Q: I'd like to understand a nanobody modelled against the polymerase beta nucleotidyltransferase domain-containing protein from Carboxydocella. Which surface of the target does it cover? Here are the sequences I'm starting from, numbered sequentially along each chain.

Target: MSKESIYSLEDIKNKLEPIFRKFGLKRAAVFGSYARKEASMSSDVDLLVLLDDTFELEKYLKFEAAVKRALKKNVDILEYRCINPVMRDDILKEAIEIYGNKRQENTPGNS

Starting nanobody: QVQLVESGGGLVQTGGSLRLSCAASGRTYYIYGMGWFRQAPGKEREFVSSIRWSDGSTFYANSVKGRFTISRDNAKNTVYLQMNSLKAEDTAVYYCAAIRSRFFVPTDEEGYDYWGQGTQVTVSS

A: It covers a patch that is part greasy, part charged. The target's L57, Y60 and L61 lie on one helix, and C82, P85, V86, M87 and I91 on another. Between them run strands carrying the acids D46, D76 and E79, and loops add F31, L51 and F55. In the starting model, the nanobody's CDR1 reaches D46, D76, F31 and M87, while F103 in CDR3 sits among L51, F55, L57 and Y60. Beside it, R102 pairs with E79.

Everything here is computed: models generated the interfaces, and the binding effects were predicted by scoring them, not measured. The parent sequence is always the best design so far, and a design replaces it only if predicted to bind better.

Q: First design: Y29P in CDR1 with S54N in CDR2. Would it bind the target better or worse than the parent sequence?

A: Better, by prediction, so it becomes the parent. Y29 touches the target's F31, M87 and I91; P29 keeps the last two. S54 has no steady contact, and N54 just reaches R81. Proline is smaller but still nonpolar, which plausibly suits M87 and I91. The two mutations can't be credited separately.

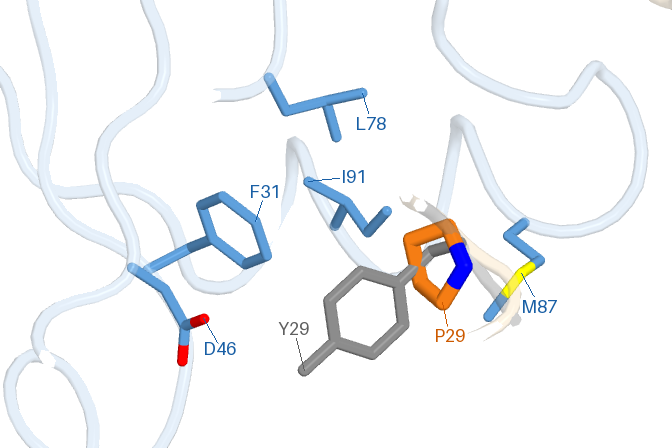
Close-up of Y29P, old side chain gray and new one orange, near the target's F31, D46, L78, M87 and I91 in blue. Dashes in these pictures mark polar contacts in a single prediction; the description keeps to bonds found in a majority of the models.

Q: Now CDR3: S101W and F103L. If I introduce both, does binding go down?

A: Yes, it is predicted to drop, by a large margin, and the parent stays. S101 only grazes the target's Y60, but F103 is buried against L51, F55, E56, L57, Y60 and E79. With both changed, the model finds no trustworthy placement. Leucine is nonpolar too but lacks the aromatic ring, and tryptophan is far bulkier than serine; either could be to blame.

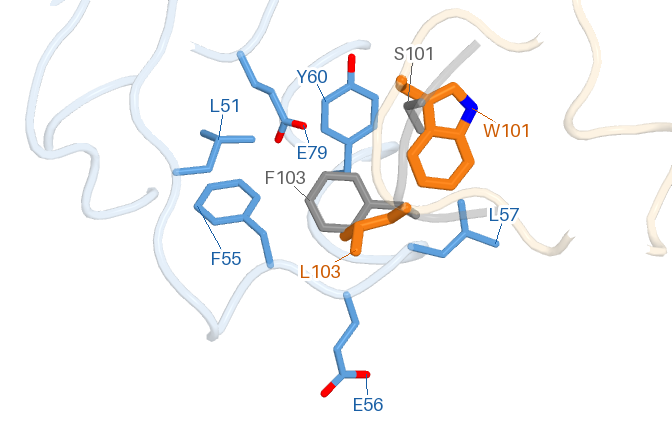
Close-up of S101W and F103L near the target's L51, F55, E56, L57, Y60 and E79.

Q: Next, W53M in CDR2 and D108A in CDR3. Is that variant an upgrade or a downgrade?

A: An upgrade, as predicted, and the new parent. W53 gives up its contact with the target's N84, and D108 had no steady contact to lose. Elsewhere, R27 swaps its salt bridges with D46 and D76 for packing on M87, P29 adds L78, and N74 in the framework meets N84. These gains and losses don't clearly explain the improvement.

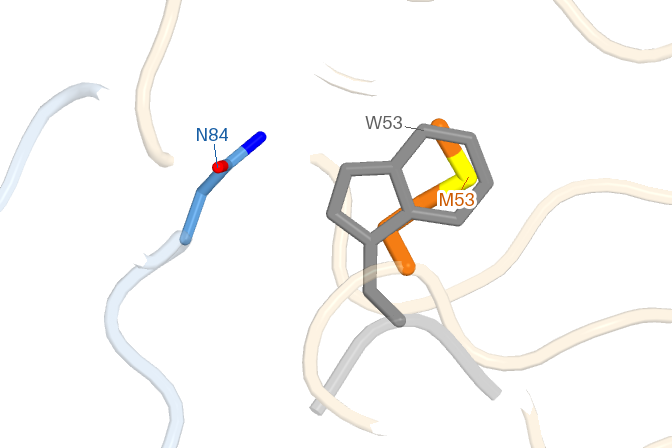
Close-up of W53M near the target's N84.

Q: What about P29Y, restoring the original CDR1 tyrosine, together with R102G in CDR3? Is complex formation favoured or disfavoured?

A: Strongly disfavoured in the predictions, so neither mutation is kept. P29 sits against the target's L78, M87 and I91, while R102 touches R81 and C82 and forms a salt bridge with E79. The variant yields no dependable pose. Glycine has no side chain to pair with E79, a likely part of the loss, though P29Y may contribute.

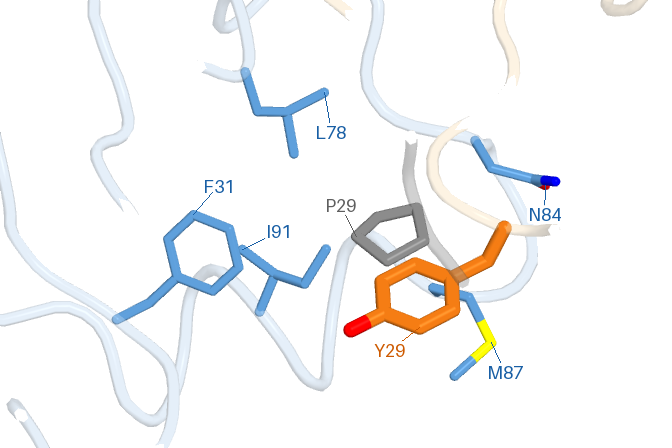
Close-up of P29Y near the target's F31, L78, N84, M87 and I91.

Q: Then three positions away from the target: R52S in CDR2, plus V105S and D113A in CDR3. Better or worse than the parent sequence?

A: Worse, the predictions say, and the parent is unchanged. None of the three residues has a steady target contact before or after. The losses are in CDR1: P29 leaves L78, and Y30 loses F31 and its hydrogen bond to D46. How the mutations cause that isn't visible in the contacts.

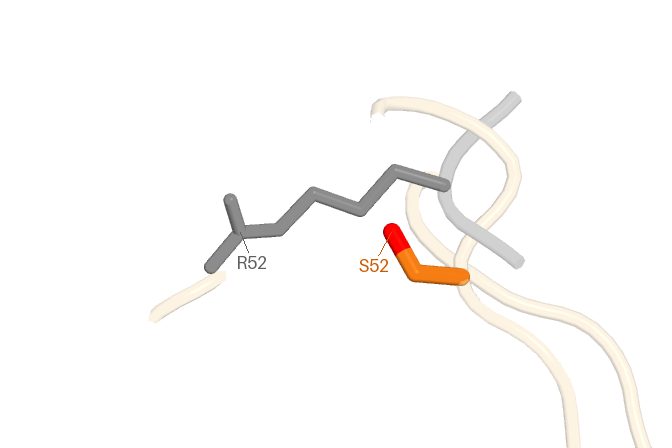
Close-up of R52S, with no target residue close enough to be drawn.

Q: So if I introduce R52S again, this time with G111S in CDR3, does binding go down?

A: Yes, the predicted drop is large, and the parent stands. Neither R52 nor G111 contacts the target steadily, yet the interface can no longer be placed with confidence. Glycine allows backbone shapes that serine doesn't favour, so G111S might disturb the loop. R52S is a suspect too.

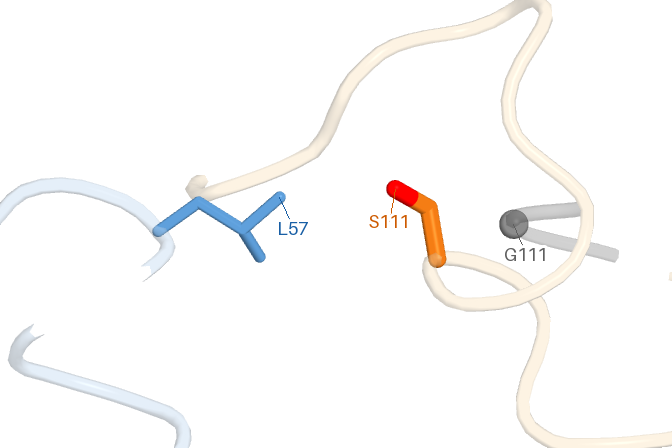
Close-up of G111S near the target's L57.

Q: Staying in CDR3, is the E109P and D113A variant an upgrade or a downgrade?

A: A steep downgrade, as modelled, and it is dropped. Both residues lack steady target contacts in the parent, but the changed loop gives no reliable complex. Proline restricts the backbone, so E109P may hinder the loop's shape. This design alone can't clear D113A.

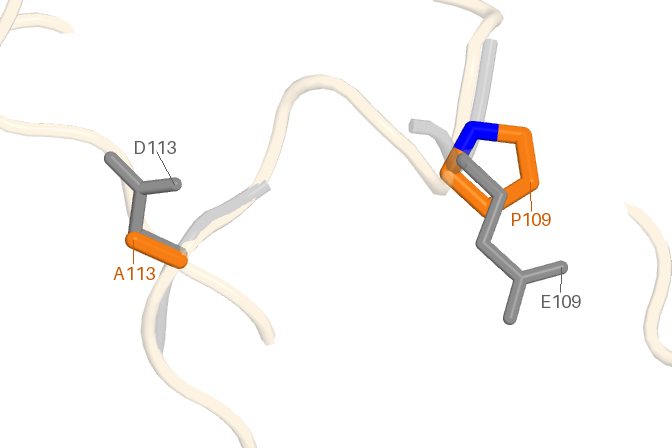
Close-up of E109P and D113A, laid onto the earlier design's pose, with no target residue close enough to be drawn.

Q: Let me try D113A with V105S again, now adding S101N. Is complex formation favoured or disfavoured?

A: Favoured, according to the predictions, and this becomes the parent sequence. N101 grazes the target's Y60 much as S101 did, and positions 105 and 113 still make no steady contact. The listed contacts at these positions therefore don't explain the gain. The result does show that V105S and D113A can be tolerated together in this setting.

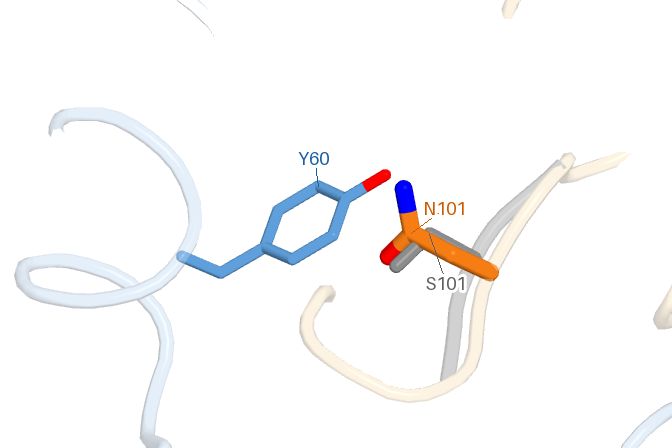
Close-up of S101N near the target's Y60.

Q: Next come two conservative-looking changes, Y32F in CDR1 and R102K in CDR3. Better or worse than the parent sequence?

A: Far worse, by prediction, so the parent remains. F32 keeps Y32's contact with the target's C82. K102 also keeps C82 but loses R81, E79 and the salt bridge to E79. N54's hydrogen bond to the backbone of R81 disappears as well. Lysine carries the same charge as arginine but has a differently shaped end, which may not serve here.

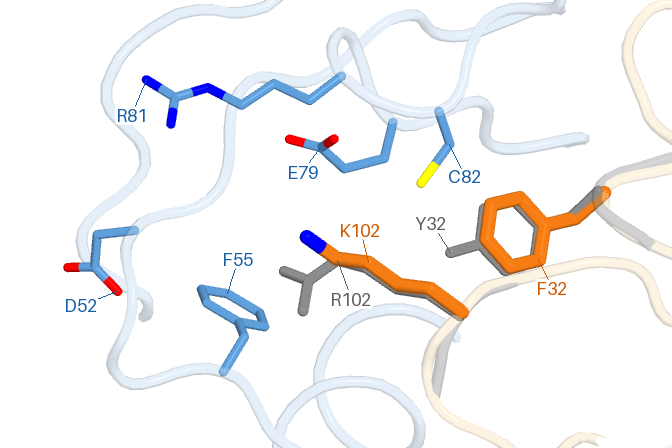
Close-up of Y32F and R102K near the target's D52, F55, E79, R81 and C82.

Q: If I introduce P29Y, N54S and N101S, returning three positions to their starting residues, does binding go down?

A: Yes, a drop is predicted, and the parent is kept. Y29 loses the target's L78, and S54 loses the hydrogen bond to R81's backbone, only grazing P85 instead. S101 packs on Y60 more firmly. R27 gains salt bridges with D44, D46 and D76, while R100 loses its own with D76. Added charge pairs evidently don't guarantee a better score; which reversal matters most is unclear.

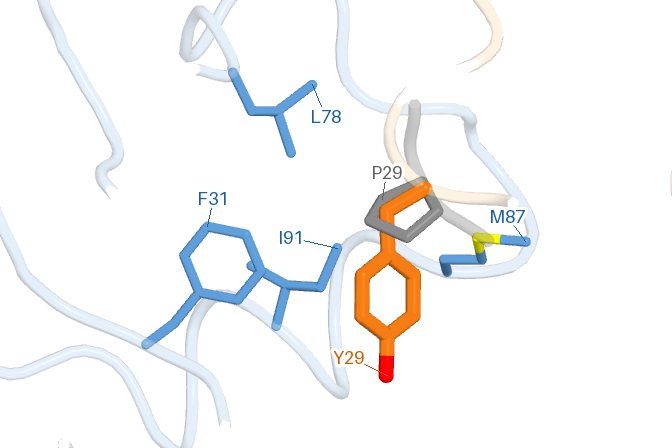
Close-up of P29Y near the target's F31, L78, M87 and I91.

Q: Is Y30W in CDR1, with R100G and N101G in CDR3, an upgrade or a downgrade?

A: A severe downgrade in the predictions, so nothing carries over. Y30 packs on the target's F31, D76 and L78 and hydrogen-bonds to D46; R100 forms a salt bridge with D76. No credible pose survives the changes. Glycine removes R100's charge beside an acid, a plausible cause, but the larger ring at 30 is changed at the same time.

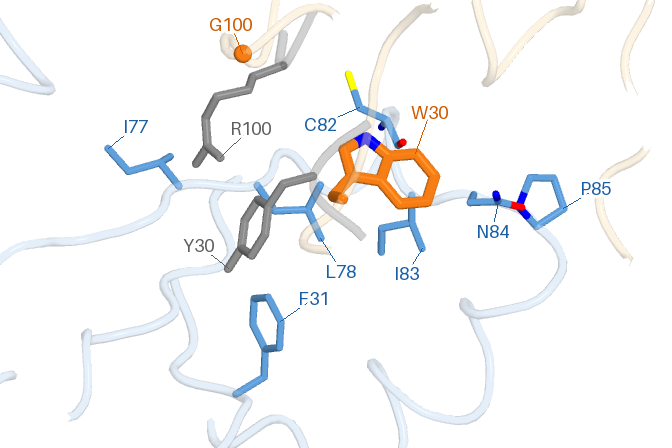
Close-up of Y30W and R100G, laid onto the earlier design's pose, near the target's F31, I77, L78, C82, I83, N84 and P85.

Q: And Y30E with N54F: is complex formation favoured or disfavoured?

A: Heavily disfavoured, as computed, and the parent holds. E30 keeps only L78 of Y30's contacts, and F54 loses the hydrogen bond to R81's backbone. New backbone hydrogen bonds from T28 and P29 to the target's N84 don't rescue the score. A negative side chain near D46 and D76 probably meets repulsion.

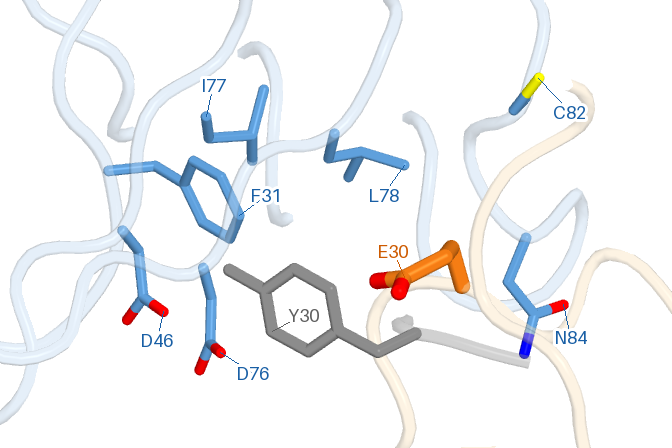
Close-up of Y30E near the target's F31, D46, D76, I77, L78, C82 and N84.

Q: Now three CDR3 changes: N101R, F103H and F104K. Better or worse than the parent sequence?

A: Much worse, the model predicts, and the parent stays. F103 fills the greasy area around the target's L51, F55, L57 and Y60, and F104 adds contact with L57. Their replacements give no convincing placement. Histidine and lysine are more polar than phenylalanine, a likely mismatch for this area, though N101R could also contribute.

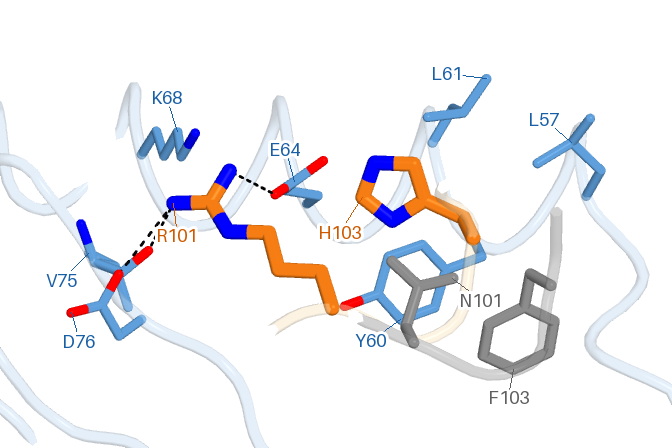
Close-up of N101R and F103H near the target's L57, Y60, L61, E64, K68, V75 and D76.

Q: If I introduce Y30R and N101E, does binding go down?

A: Yes, sharply, according to the predictions, and neither is adopted. Y30's contacts with the target's F31, D76, L78 and D46 can't be replaced with any confidence, and neither can N101's light touch on Y60. An arginine near D46 and D76 might sound attractive, so charge at position 30 doesn't explain this result. The contacts leave the cause open.

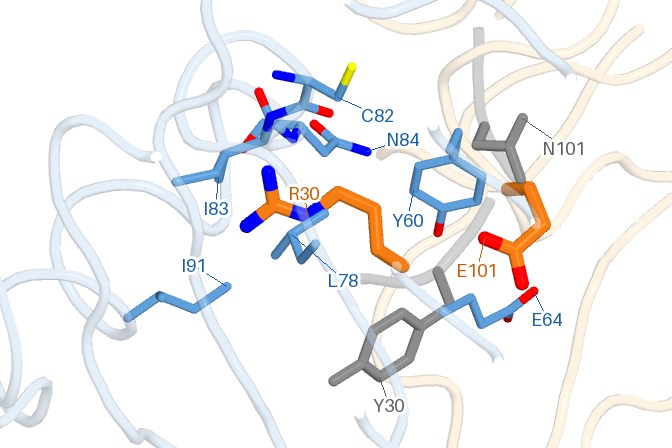
Close-up of Y30R and N101E, laid onto the earlier design's pose, near the target's Y60, E64, L78, C82, I83, N84 and I91.

Q: Is the CDR1 pair R27K and Y30L an upgrade or a downgrade?

A: Neither; it is a sideways move in the predictions, so the parent is retained. K27 trades R27's contact with M87 for salt bridges with D44, D46 and D76. L30 keeps D76 but loses F31, L78 and the hydrogen bond to D46. The new charge pairs may offset those losses.

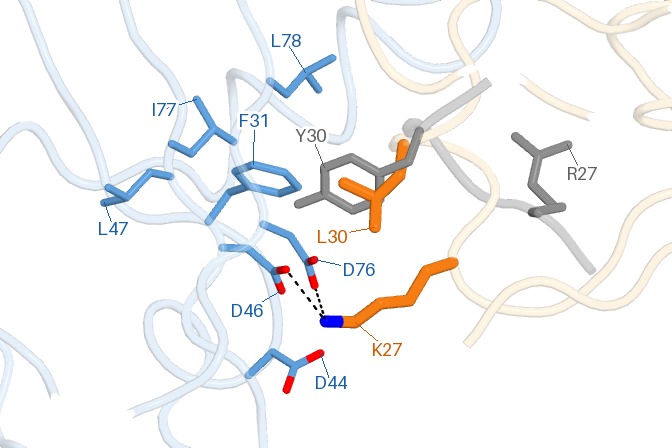
Close-up of R27K and Y30L near the target's F31, D44, D46, L47, D76, I77 and L78.

Q: For R100S with R102K, is complex formation favoured or disfavoured?

A: Strongly disfavoured, by prediction, and the parent is unchanged. R100 pairs with the target's D76 and R102 with E79, but the variant has no pose worth trusting. Serine is uncharged and can't replace the salt bridge to D76, a probable cost. The share due to R102K can't be separated.

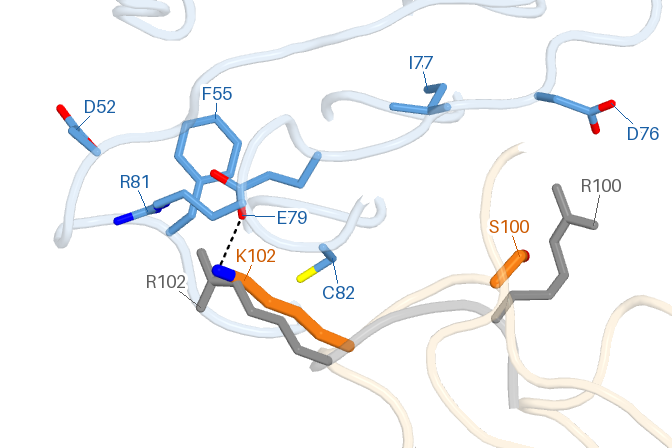
Close-up of R100S and R102K near the target's D52, F55, D76, I77, E79, R81 and C82.

Q: Would R27V with F103W bind better or worse than the parent sequence?

A: Worse, as predicted, so the parent remains. V27 still packs on the target's M87. W103 keeps every contact of F103 and adds a hydrogen bond to E79, while N74 loses V86. Valine does remove a positive charge from a region near acids, which may cost something, but the contacts don't settle it.

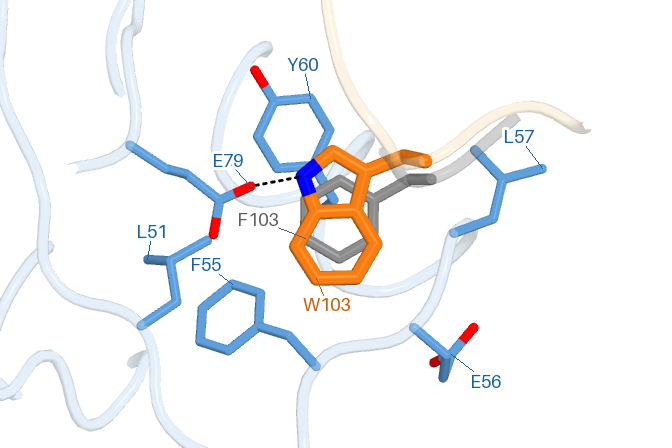
Close-up of F103W near the target's L51, F55, E56, L57, Y60 and E79.

Q: If I keep F103W but pair it with P29G and Y30F, does binding go down?

A: Yes, the model predicts a drop, and the parent stays. G29 only brushes L78 and M87, losing F31 and I91. F30 still packs on F31, D76 and L78 but gives up the hydrogen bond to D46. W103 again gains one with E79. Glycine's lack of a side chain probably weakens the greasy contact at 29.

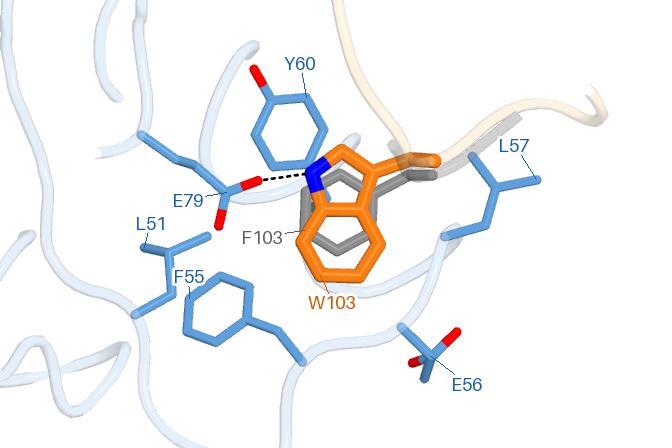
Close-up of F103W near the target's L51, F55, E56, L57, Y60 and E79.

Q: Then Y30V in CDR1 with M53N and N54D in CDR2: an upgrade or a downgrade?

A: A large downgrade, by prediction, and it is not adopted. V30 keeps only the target's L78, and N53 loses a slight contact with P85. D54 gains a salt bridge with R81, but the pose shifts and N74 loses N84. Valine is smaller than tyrosine and can't hydrogen-bond to D46 through its side chain, which may be part of the cost.

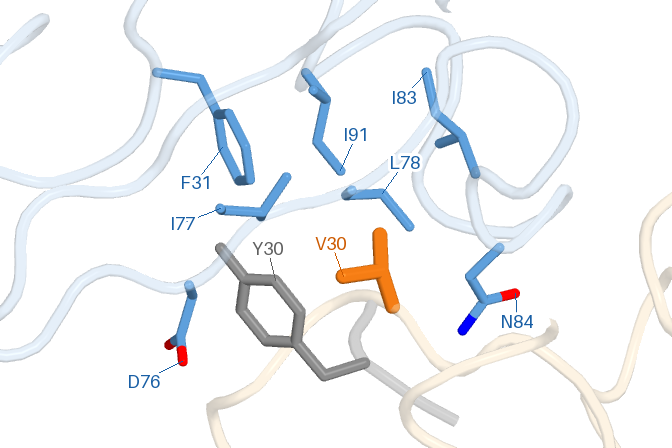
Close-up of Y30V near the target's F31, D76, I77, L78, I83, N84 and I91.

Q: So which sequence ends up best?

A: The parent set by S101N, V105S and D113A. It also carries Y29P, S54N, W53M and D108A, and is predicted to bind far better than the start. Confidence in its modelled interface is moderate, and whether it really binds is unknown.

Best nanobody: QVQLVESGGGLVQTGGSLRLSCAASGRTPYIYGMGWFRQAPGKEREFVSSIRMNDGSTFYANSVKGRFTISRDNAKNTVYLQMNSLKAEDTAVYYCAAIRNRFFSPTAEEGYAYWGQGTQVTVSS

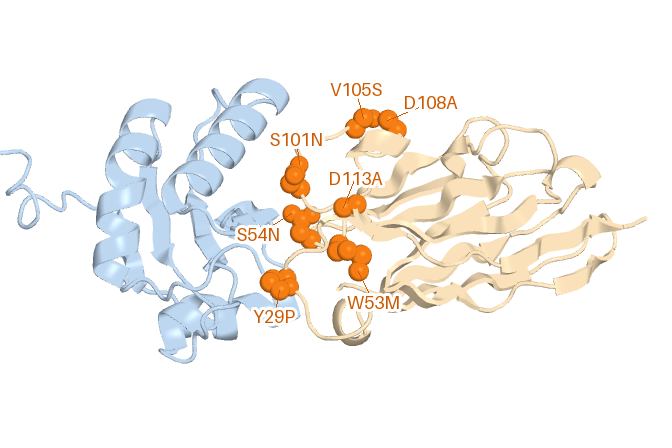
The whole final complex, target pale blue and nanobody pale orange, with side chains that differ from the start as orange spheres.

Q: What does this target want from a binder?

A: The predictions favor an aromatic anchor at F103, set among the target's L51, F55, L57 and Y60. Leucine, histidine and tryptophan there all appear in losing designs, even though tryptophan keeps the contacts. F104 supports the anchor and is best left nonpolar.

Around it, the target's acids call for positive charge: R102 facing E79 and R100 facing D76. Lysine at 102 fails in both designs that include it, so charge alone seems insufficient. At 27, lysine is tolerated alongside Y30L.

In CDR1, P29 suits the greasy patch of L78, M87 and I91, and Y30 adds both packing and a hydrogen bond to D46. Only leucine at 30 breaks even, with R27K beside it. In CDR2, N54 offers a small polar side chain that reaches R81's backbone.

Avoid an acid near D46 and D76, and polar replacements in the phenylalanine anchor. Be wary, too, of R52S, E109P and G111S, which sit in losing designs despite lacking direct contacts. Most mutations were tested in company, so these are leanings, not isolated effects.